The target is a Rap1a/Tai family immunity protein from an unclassified Mesorhizobium, or possibly one domain of it: MQIHAWRKSICLALMLSATPANSQNIVAFITGNDLNDFCMQSPIQVFGYLEGLVDGEVFEPQHYCLPEGVQIRQLKEVTCRFLQDHPESRQQPAPSLVRMSFRAAWPCP

The starting binder is a nanobody, numbered sequentially along its chain: QVQLVESGGGLVQVGGSLRLSCVVSGSTFSNKYIGWYRQAPGKRREMVADINPYNITAYAGSVKGRFTISRDNAKKTSYLQMNNVKPEDTGVYYCRLWDSDSYWGQGTQVTVSS

Co-folded model of the target and the binder:
């Protein structure tokens, strides 16, 4: 008894009262695979991505602990090496891989 | 109340193995970071291993290749498998659960003897 009973009359009324599953909509534009491709083919895009991620997280201090005076080039090198070393995880959202790369390079106290 | 209870610490010989457990109650678990830290007498507490909600791991350089962090979301438990232990691994091991808030266990002592 499939979706076909749905098309009759009562199904349209249910569409007006549909309650979404109480899940959060999470939008992740790029994965570790996408970012790894940037590391290999378009390094300038990695800089922009990392600057946006780090600046966007300035009020979330628990994700990583960047050292004072760190340079964006260091962040790119750390990120790209981590992506190269973890092909099994690249399908995950890029921010989760980037955050762990920073935590591995600079362990928080 | 959120509680983190470490267990499995004790005396272990150099080159031996030990498995630590951290059981979490009173909080959601699967959507949070969990990690292991250690503190030797007279030293600062240091990160040993982290695992995030996507099972991505990170290790301190001093333990990489010897220690393995894992999590079991159904049991709200993290494990730290310590292999080929060295005298410098001696200390109190703490687990930590966090996202925006941070919770710590009371610690379990690991002592590596020759």
């Amino acid at each position: 008894m499939q979706i076909h009973a749905w098309r009759k009359s009562i199904c349209l009324a249910l569409m007006l009262s549909a309650t979404p599953a109480n899940s959060q909509n999470i939008v992740a534009f790029i994965t570790g695979n996408d970012l790894n491709d940037f590391c290999m083919q378009s390094p300038i895009q990695v800089f922009g991505y990392l600057e946006g991620l780090v600046d966007g997280e300035v009020f979330e201090p628990q994700h990583y602990c960047l050292p004072e005076g760190v340079q964006i080039r260091q962040l790119k090198e750390v990120t790209c090496r981590f992506l190269q070393d973890h092909p099994e995880s690249r399908q995950q959202p890029a921010p989760s891989l980037v955050r762990m790369s920073f935590r591995a390079a600079w362990p928080c106290p | 109340q959120v509680q983190l209870v470490e267990s499995g610490g004790g005396l272990v010989q150099v080159g031996g193995s030990l498995r630590l457990s951290c059981v979490v109650s009173g909080s959601t678990f699967s959507n949070k970071y969990i990690g292991w830290y250690r503190q030797a007498p007279g030293k600062r507490r240091e990160m040993v291993a982290d695992i995030n909600p996507y099972n991505i791991t990170a290790y301190a350089g001093s333990v990489k290749g010897r220690f393995t962090i894992s999590r079991d979301n159904a049991k709200k438990t993290s494990y730290l498998q310590m292999n080929n232990v060295k005298p410098e691994d001696t200390g109190v091991y703490y687990c930590r659960l966090w996202d925006s808030d941070s919770y710590w266990g009371q610690g379990t002592q690991v002592t590596v003897s020759s």

The site spans a helical face of the target, including F82, S96, L97, M100 and R103, and loops around Q62, Q92 and the C-terminus. The binder's CDR2 lies against the helices, while its CDR3 reaches toward Q62. All structures and outcomes here are computed, not measured. Each step modifies the incumbent, the best design so far, and is judged against it.

## Step 1: A58E

The binder's A58, in CDR2, rests against target A104. With A58E, the modelled interaction gets weaker, and no reliable pose emerges. A long, charged side chain probably fits poorly in this small nonpolar contact.

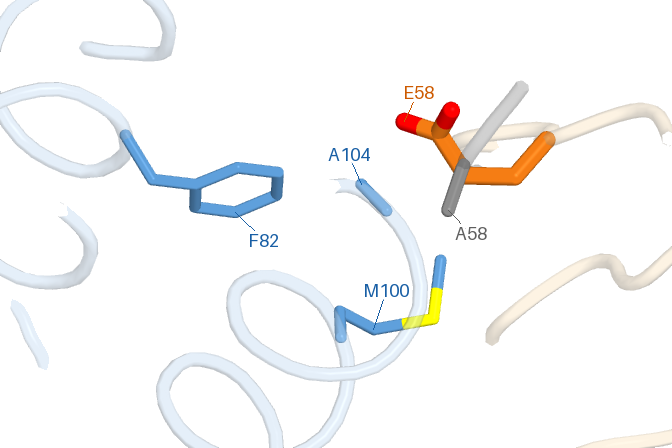
A58E near target F82, M100 and A104, with the old side chain gray, the new one orange and target residues blue. Only one of the repeated predictions is pictured each time, with dashes for its possible hydrogen bonds; some don't hold up in repeat predictions, and the text doesn't count them.

## Step 2: D50N/Y59P

In CDR2, D50 forms a salt bridge with target R103, while Y59 has no lasting contact. D50N/Y59P is predicted to be damaging, and the binder's placement becomes uncertain. Losing the charge could be responsible, but so could a proline distorting the backbone.

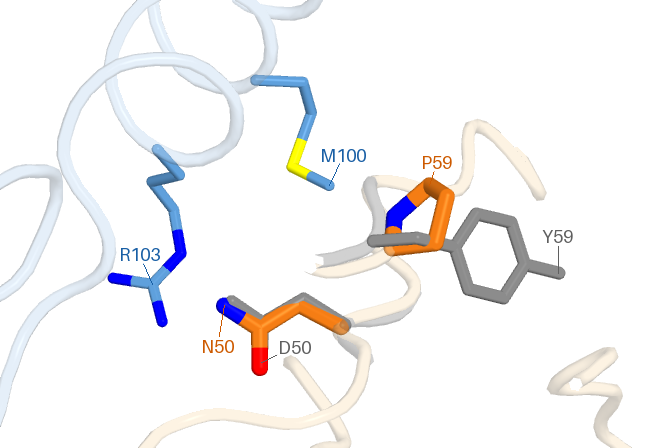
D50N/Y59P overlaid on the incumbent's pose, with target M100 and R103.

## Step 3: T57V/D99G

T57 in CDR2 grazes target F82 and M100, and D99 in CDR3 grazes target Q62. T57V/D99G is predicted to bind far better and becomes the incumbent.

V57 adds only a faint touch on target H86, and G99 holds no stable contact. Elsewhere, binder Y37 and R96 gain hydrogen bonds to the backbone of target C108 and P109 respectively, and D50 settles against target M100. Glycine may let CDR3 sit closer, though this step cannot separate the substitutions.

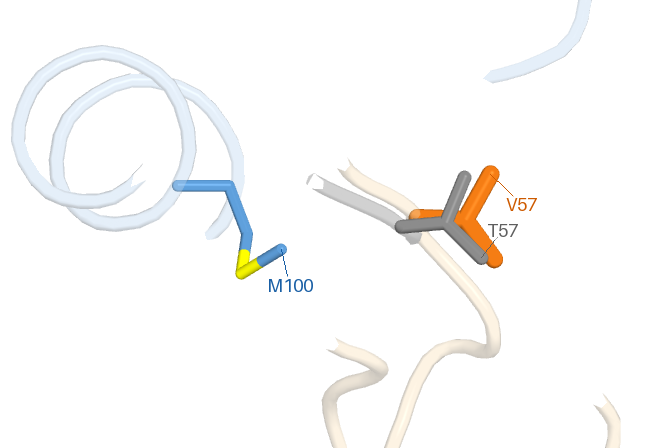
T57V beside target M100.

## Step 4: D50L

Binder D50 now both touches target M100 and pairs with R103. D50L makes the modelled interaction much weaker, leaving no dependable pose. Leucine could suit a methionine neighbor but cannot balance an arginine. Together with step 2, this suggests that the charge matters.

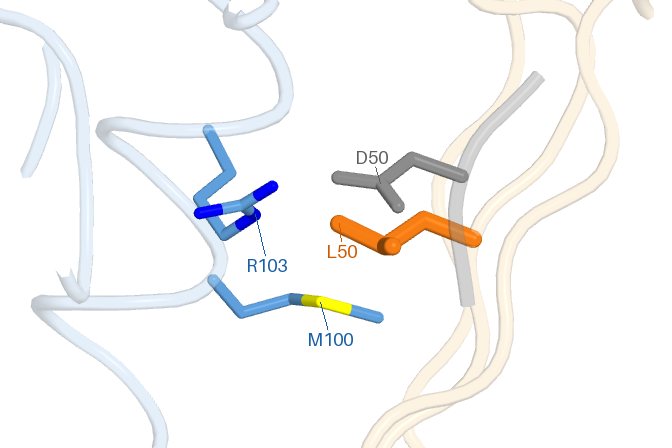
D50L with target M100 and R103.

## Step 5: R96L/W98F

In CDR3, R96 hydrogen bonds to the backbone of target P109, and W98 lies against target R103 and C108. R96L/W98F is predicted to be severely damaging, and the complex cannot be placed with confidence. Leucine's side chain cannot hydrogen bond and phenylalanine offers less surface, so either may contribute.

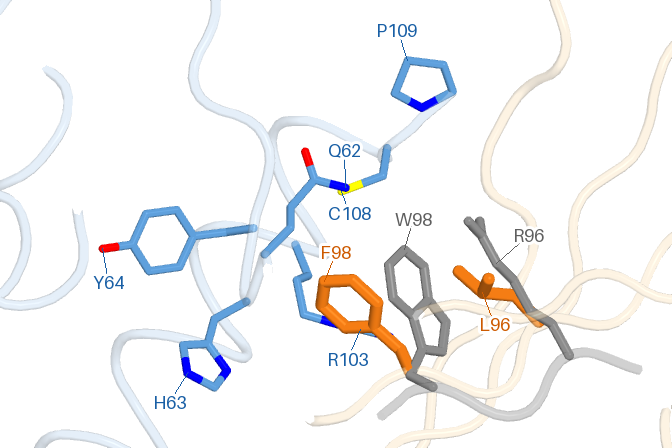
R96L/W98F among target Q62, H63, R103, C108 and P109.

## Step 6: R96K

R96K alone changes the binder side chain that bonds to the backbone of target P109. The variant is predicted to bind worse. Lysine keeps both the charge and the bond, so the contacts do not explain the loss. Arginine's broader hydrogen-bonding group may suit the target's C-terminus better.

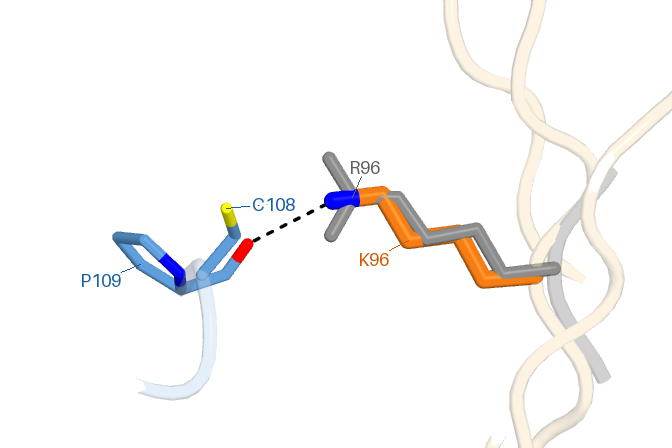
R96K beside target C108 and P109.

## Step 7: Y33K

Y33, in CDR1, sits against target M100 and R103. With Y33K, predicted binding falls sharply and no trustworthy pose remains. Lysine removes the ring and brings positive charge toward an arginine, both plausible penalties.

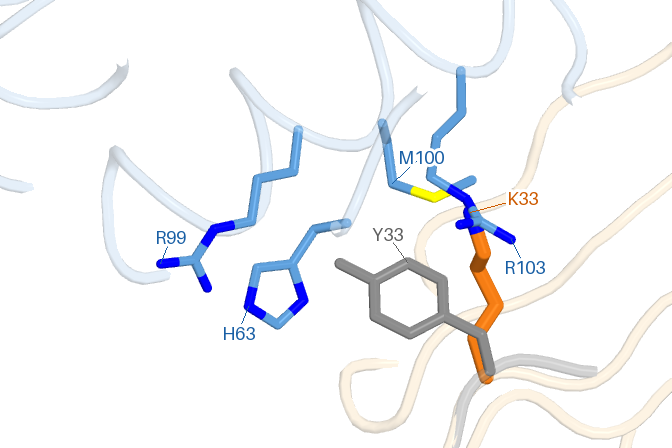
Y33K overlaid on the incumbent's pose, with target H63, R99, M100 and R103.

## Step 8: Y54I/I56V

In CDR2, Y54 covers target Q92, P93 and S96, while I56 nestles among target F82, S89, Q92, S96, L97 and M100. Y54I/I56V is predicted to bind far worse, with no well-defined pose. Both side chains shrink, probably leaving this patch underfilled.

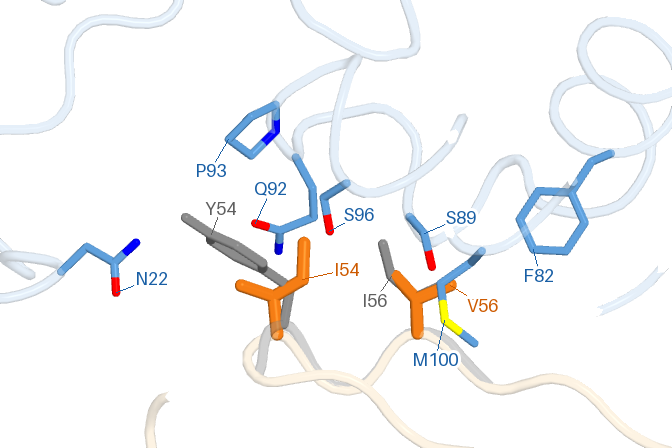
Y54I/I56V overlaid on the incumbent's pose, with target F82, S89, Q92, P93, S96 and M100.

## Step 9: I51Y

I51 in CDR2 only brushes target M100. After I51Y, the modelled interaction is much weaker and the pose is unresolved. So light a contact explains little. This position usually points into a nanobody's core, where tyrosine might push CDR2 out of shape.

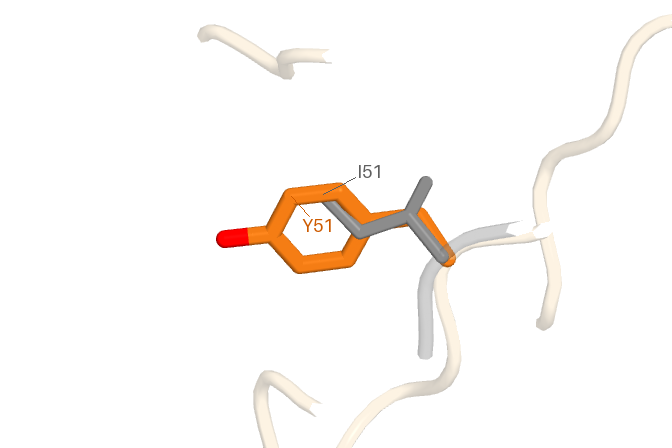
I51Y, with no target residue close enough to be drawn.

## Step 10: R96Y/W98K

R96Y/W98K replaces the binder's link to target P109 and the ring against target R103 and C108. The pair is predicted to be damaging.

Y96 hydrogen bonds to target R103, while K98 bonds to the backbone of target Q62 and touches H63. Binder Y33 also reaches target H63, and V57's backbone bonds to target H86. These gains apparently fail to make up for releasing the target's C-terminus.

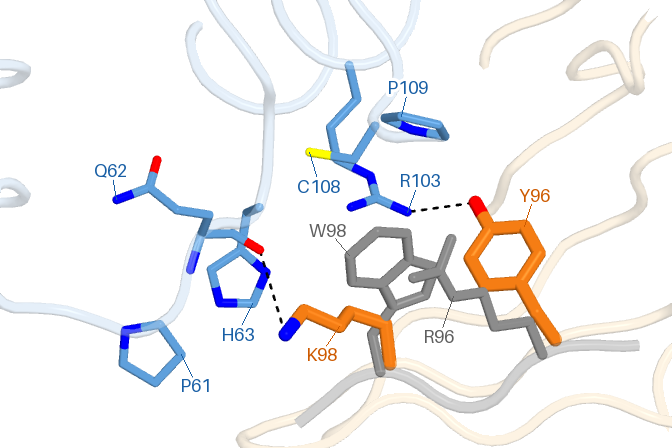
R96Y/W98K among target Q62, H63, R103, C108 and P109.

## Step 11: Y33N/N52L

Binder Y33 leans on target M100 and R103, and N52 in CDR2 touches target M100 and hydrogen bonds to S96. Y33N/N52L is predicted to bind much worse, yielding no credible pose. The missing ring or a leucine at a polar contact could each be the cause.

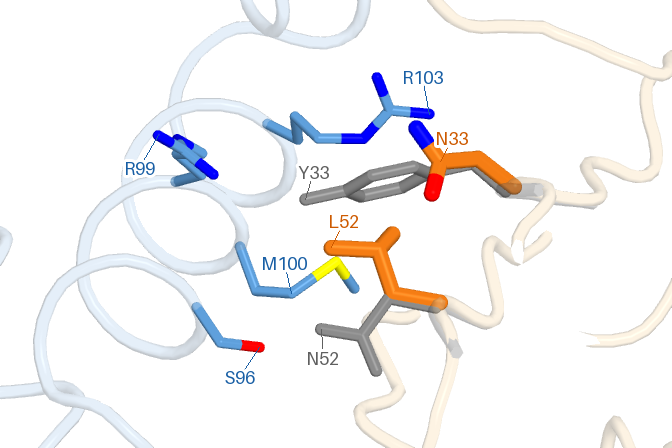
Y33N/N52L overlaid on the incumbent's pose, with target S96, R99, M100 and R103.

## Step 12: N52D

N52D keeps the shape of the binder residue touching target S96 and M100 but makes it acidic. It is predicted to be advantageous and is carried forward.

D52 stays against target M100 without the bond to S96. Binder Y33 gains a hydrogen bond to target H63, and W98 leaves target R103. The negative charge may complement a helix bearing the target's R99 and R103, although no new salt bridge appears.

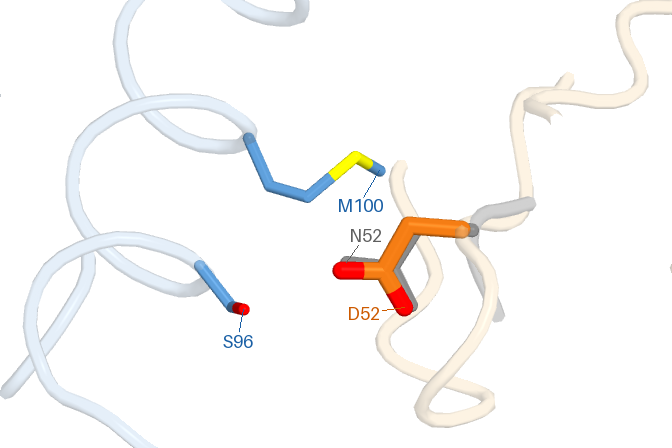
N52D with target S96 and M100.

## Step 13: G99D/S100D

In CDR3, G99 skims target P61 and Q62, and S100 skims P61. With G99D/S100D, the modelled interaction gets weaker.

Binder D99 grazes target Q62, while D100 bonds to it through its backbone but approaches the acidic target E60. Binder Y37, D52 and A58 gain contacts, yet Y33 loses target H63 and R103, and D50 loses M100. Charge repulsion or a stiffer loop may shift the fit.

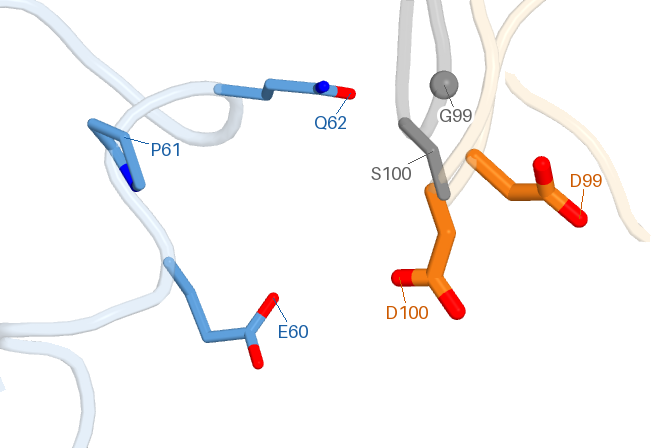
G99D/S100D with target E60, P61 and Q62.

## Step 14: Y33M/W98D

Binder Y33 spans target H63, M100 and R103, while W98 bonds to target Q62's backbone and lies against Q62, C65 and C108. Y33M/W98D is predicted to bind worse.

M33 keeps target M100 and R103 but loses H63, and D98 forms a salt bridge with R103. Binder R96 loses a bond to target C108 and sits near the like-charged R103. The new ion pair seemingly cannot replace the aromatic contacts.

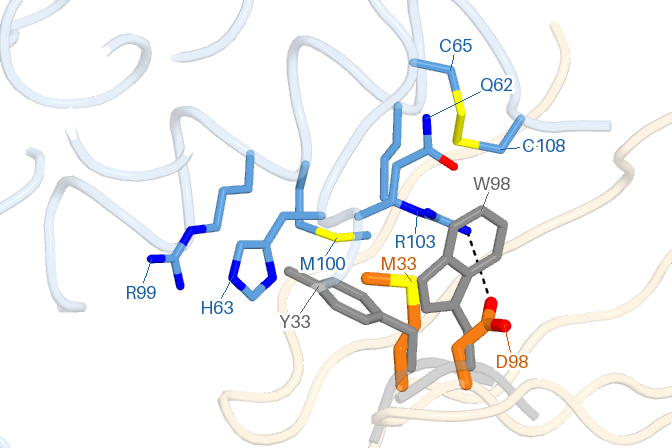
Y33M/W98D among target Q62, H63, C65, M100, R103 and C108.

## Step 15: V57T/S100D

Binder V57 bonds through its backbone to target H86, and S100 lightly touches target P61. V57T/S100D is predicted to be tolerated, with essentially no change, so the incumbent stays.

T57 only grazes target F82, H86 and M100, D100 still skims P61, and binder I56 loses target S89. Unless their effects cancel, neither substitution matters much.

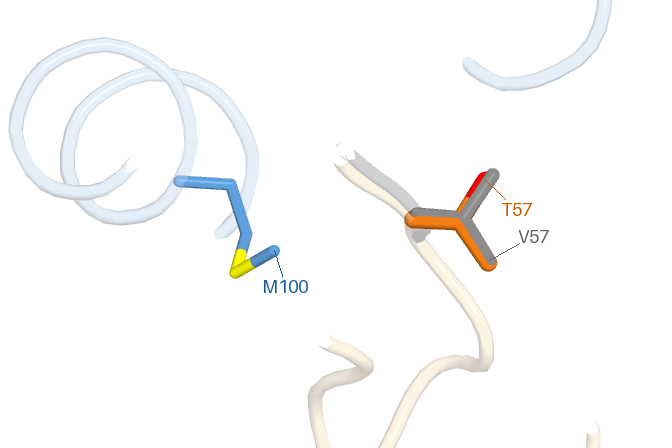
V57T beside target M100.

## Step 16: Y33V/Y54H

Binder Y33 contacts target H63, M100 and R103, and Y54 rests on target Q92, P93 and S96. Y33V/Y54H is predicted to be strongly damaging.

V33 retains only target R103, and H54 moves to target I26. Binder W98 trades target C65 for R103, and I56 loses S89. The smaller side chains probably cannot hold the earlier arrangement.

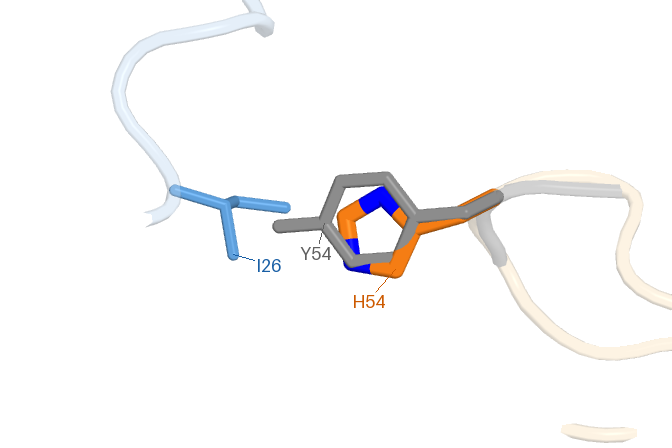
Y54H near target I26, with the incumbent overlaid on the new pose.

## Step 17: G99D

G99D alone restores the binder's original aspartate where glycine brushes target P61 and Q62. The modelled interaction gets weaker.

D99 makes the same faint contacts, but binder W98 loses target C65 and I56 loses S89. Glycine therefore probably helps indirectly, through loop shape or lack of charge, and likely contributed to the gain in step 3.

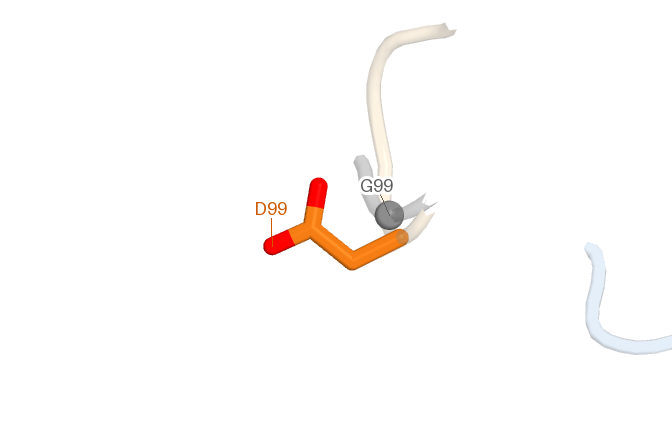
G99D, with no target residue near enough to be drawn.

## What the target wants

The best design carries N52D/T57V/D99G, has a confidently modelled interface and is predicted to bind far better than the start: QVQLVESGGGLVQVGGSLRLSCVVSGSTFSNKYIGWYRQAPGKRREMVADIDPYNIVAYAGSVKGRFTISRDNAKKTSYLQMNNVKPEDTGVYYCRLWGSDSYWGQGTQVTVSS

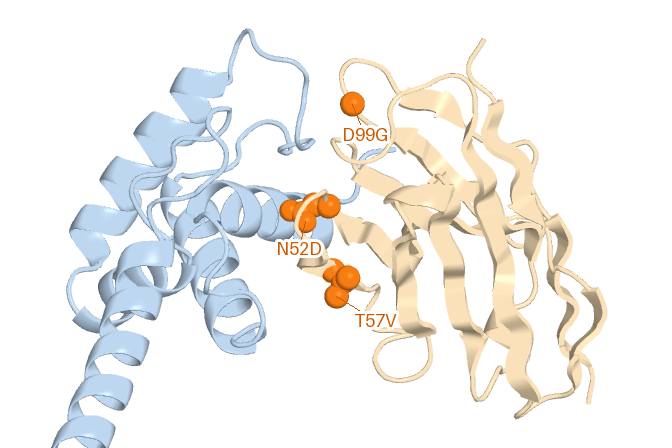
The final complex, with the target pale blue, the binder pale orange and the side chains that differ from the start as orange spheres.

On the helical face, the predictions favor an acidic binder D50 opposite target R103, an acidic D52 beside target M100, and an aromatic Y33 spanning target H63, M100 and R103. They also favor keeping the bulk of binder Y54 and I56 over the patch around target P93 and L97, though neither was changed alone.

At the target's C-terminus, the modelled interface relies on backbone hydrogen bonds from binder Y37 and R96, with M47 against target P107. W98 links target Q62 and C108, and every design replacing it fares worse, always alongside another substitution. Binder position 99 prefers glycine to aspartate, while 57 and 100 appear more forgiving.

In the binder, the predictions argue against neutralizing D50, placing lysine at 33 or 96, enlarging I51 or putting glutamate at 58. New polar contacts tend not to pay when they cost aromatic packing or the hold on the target's C-terminus.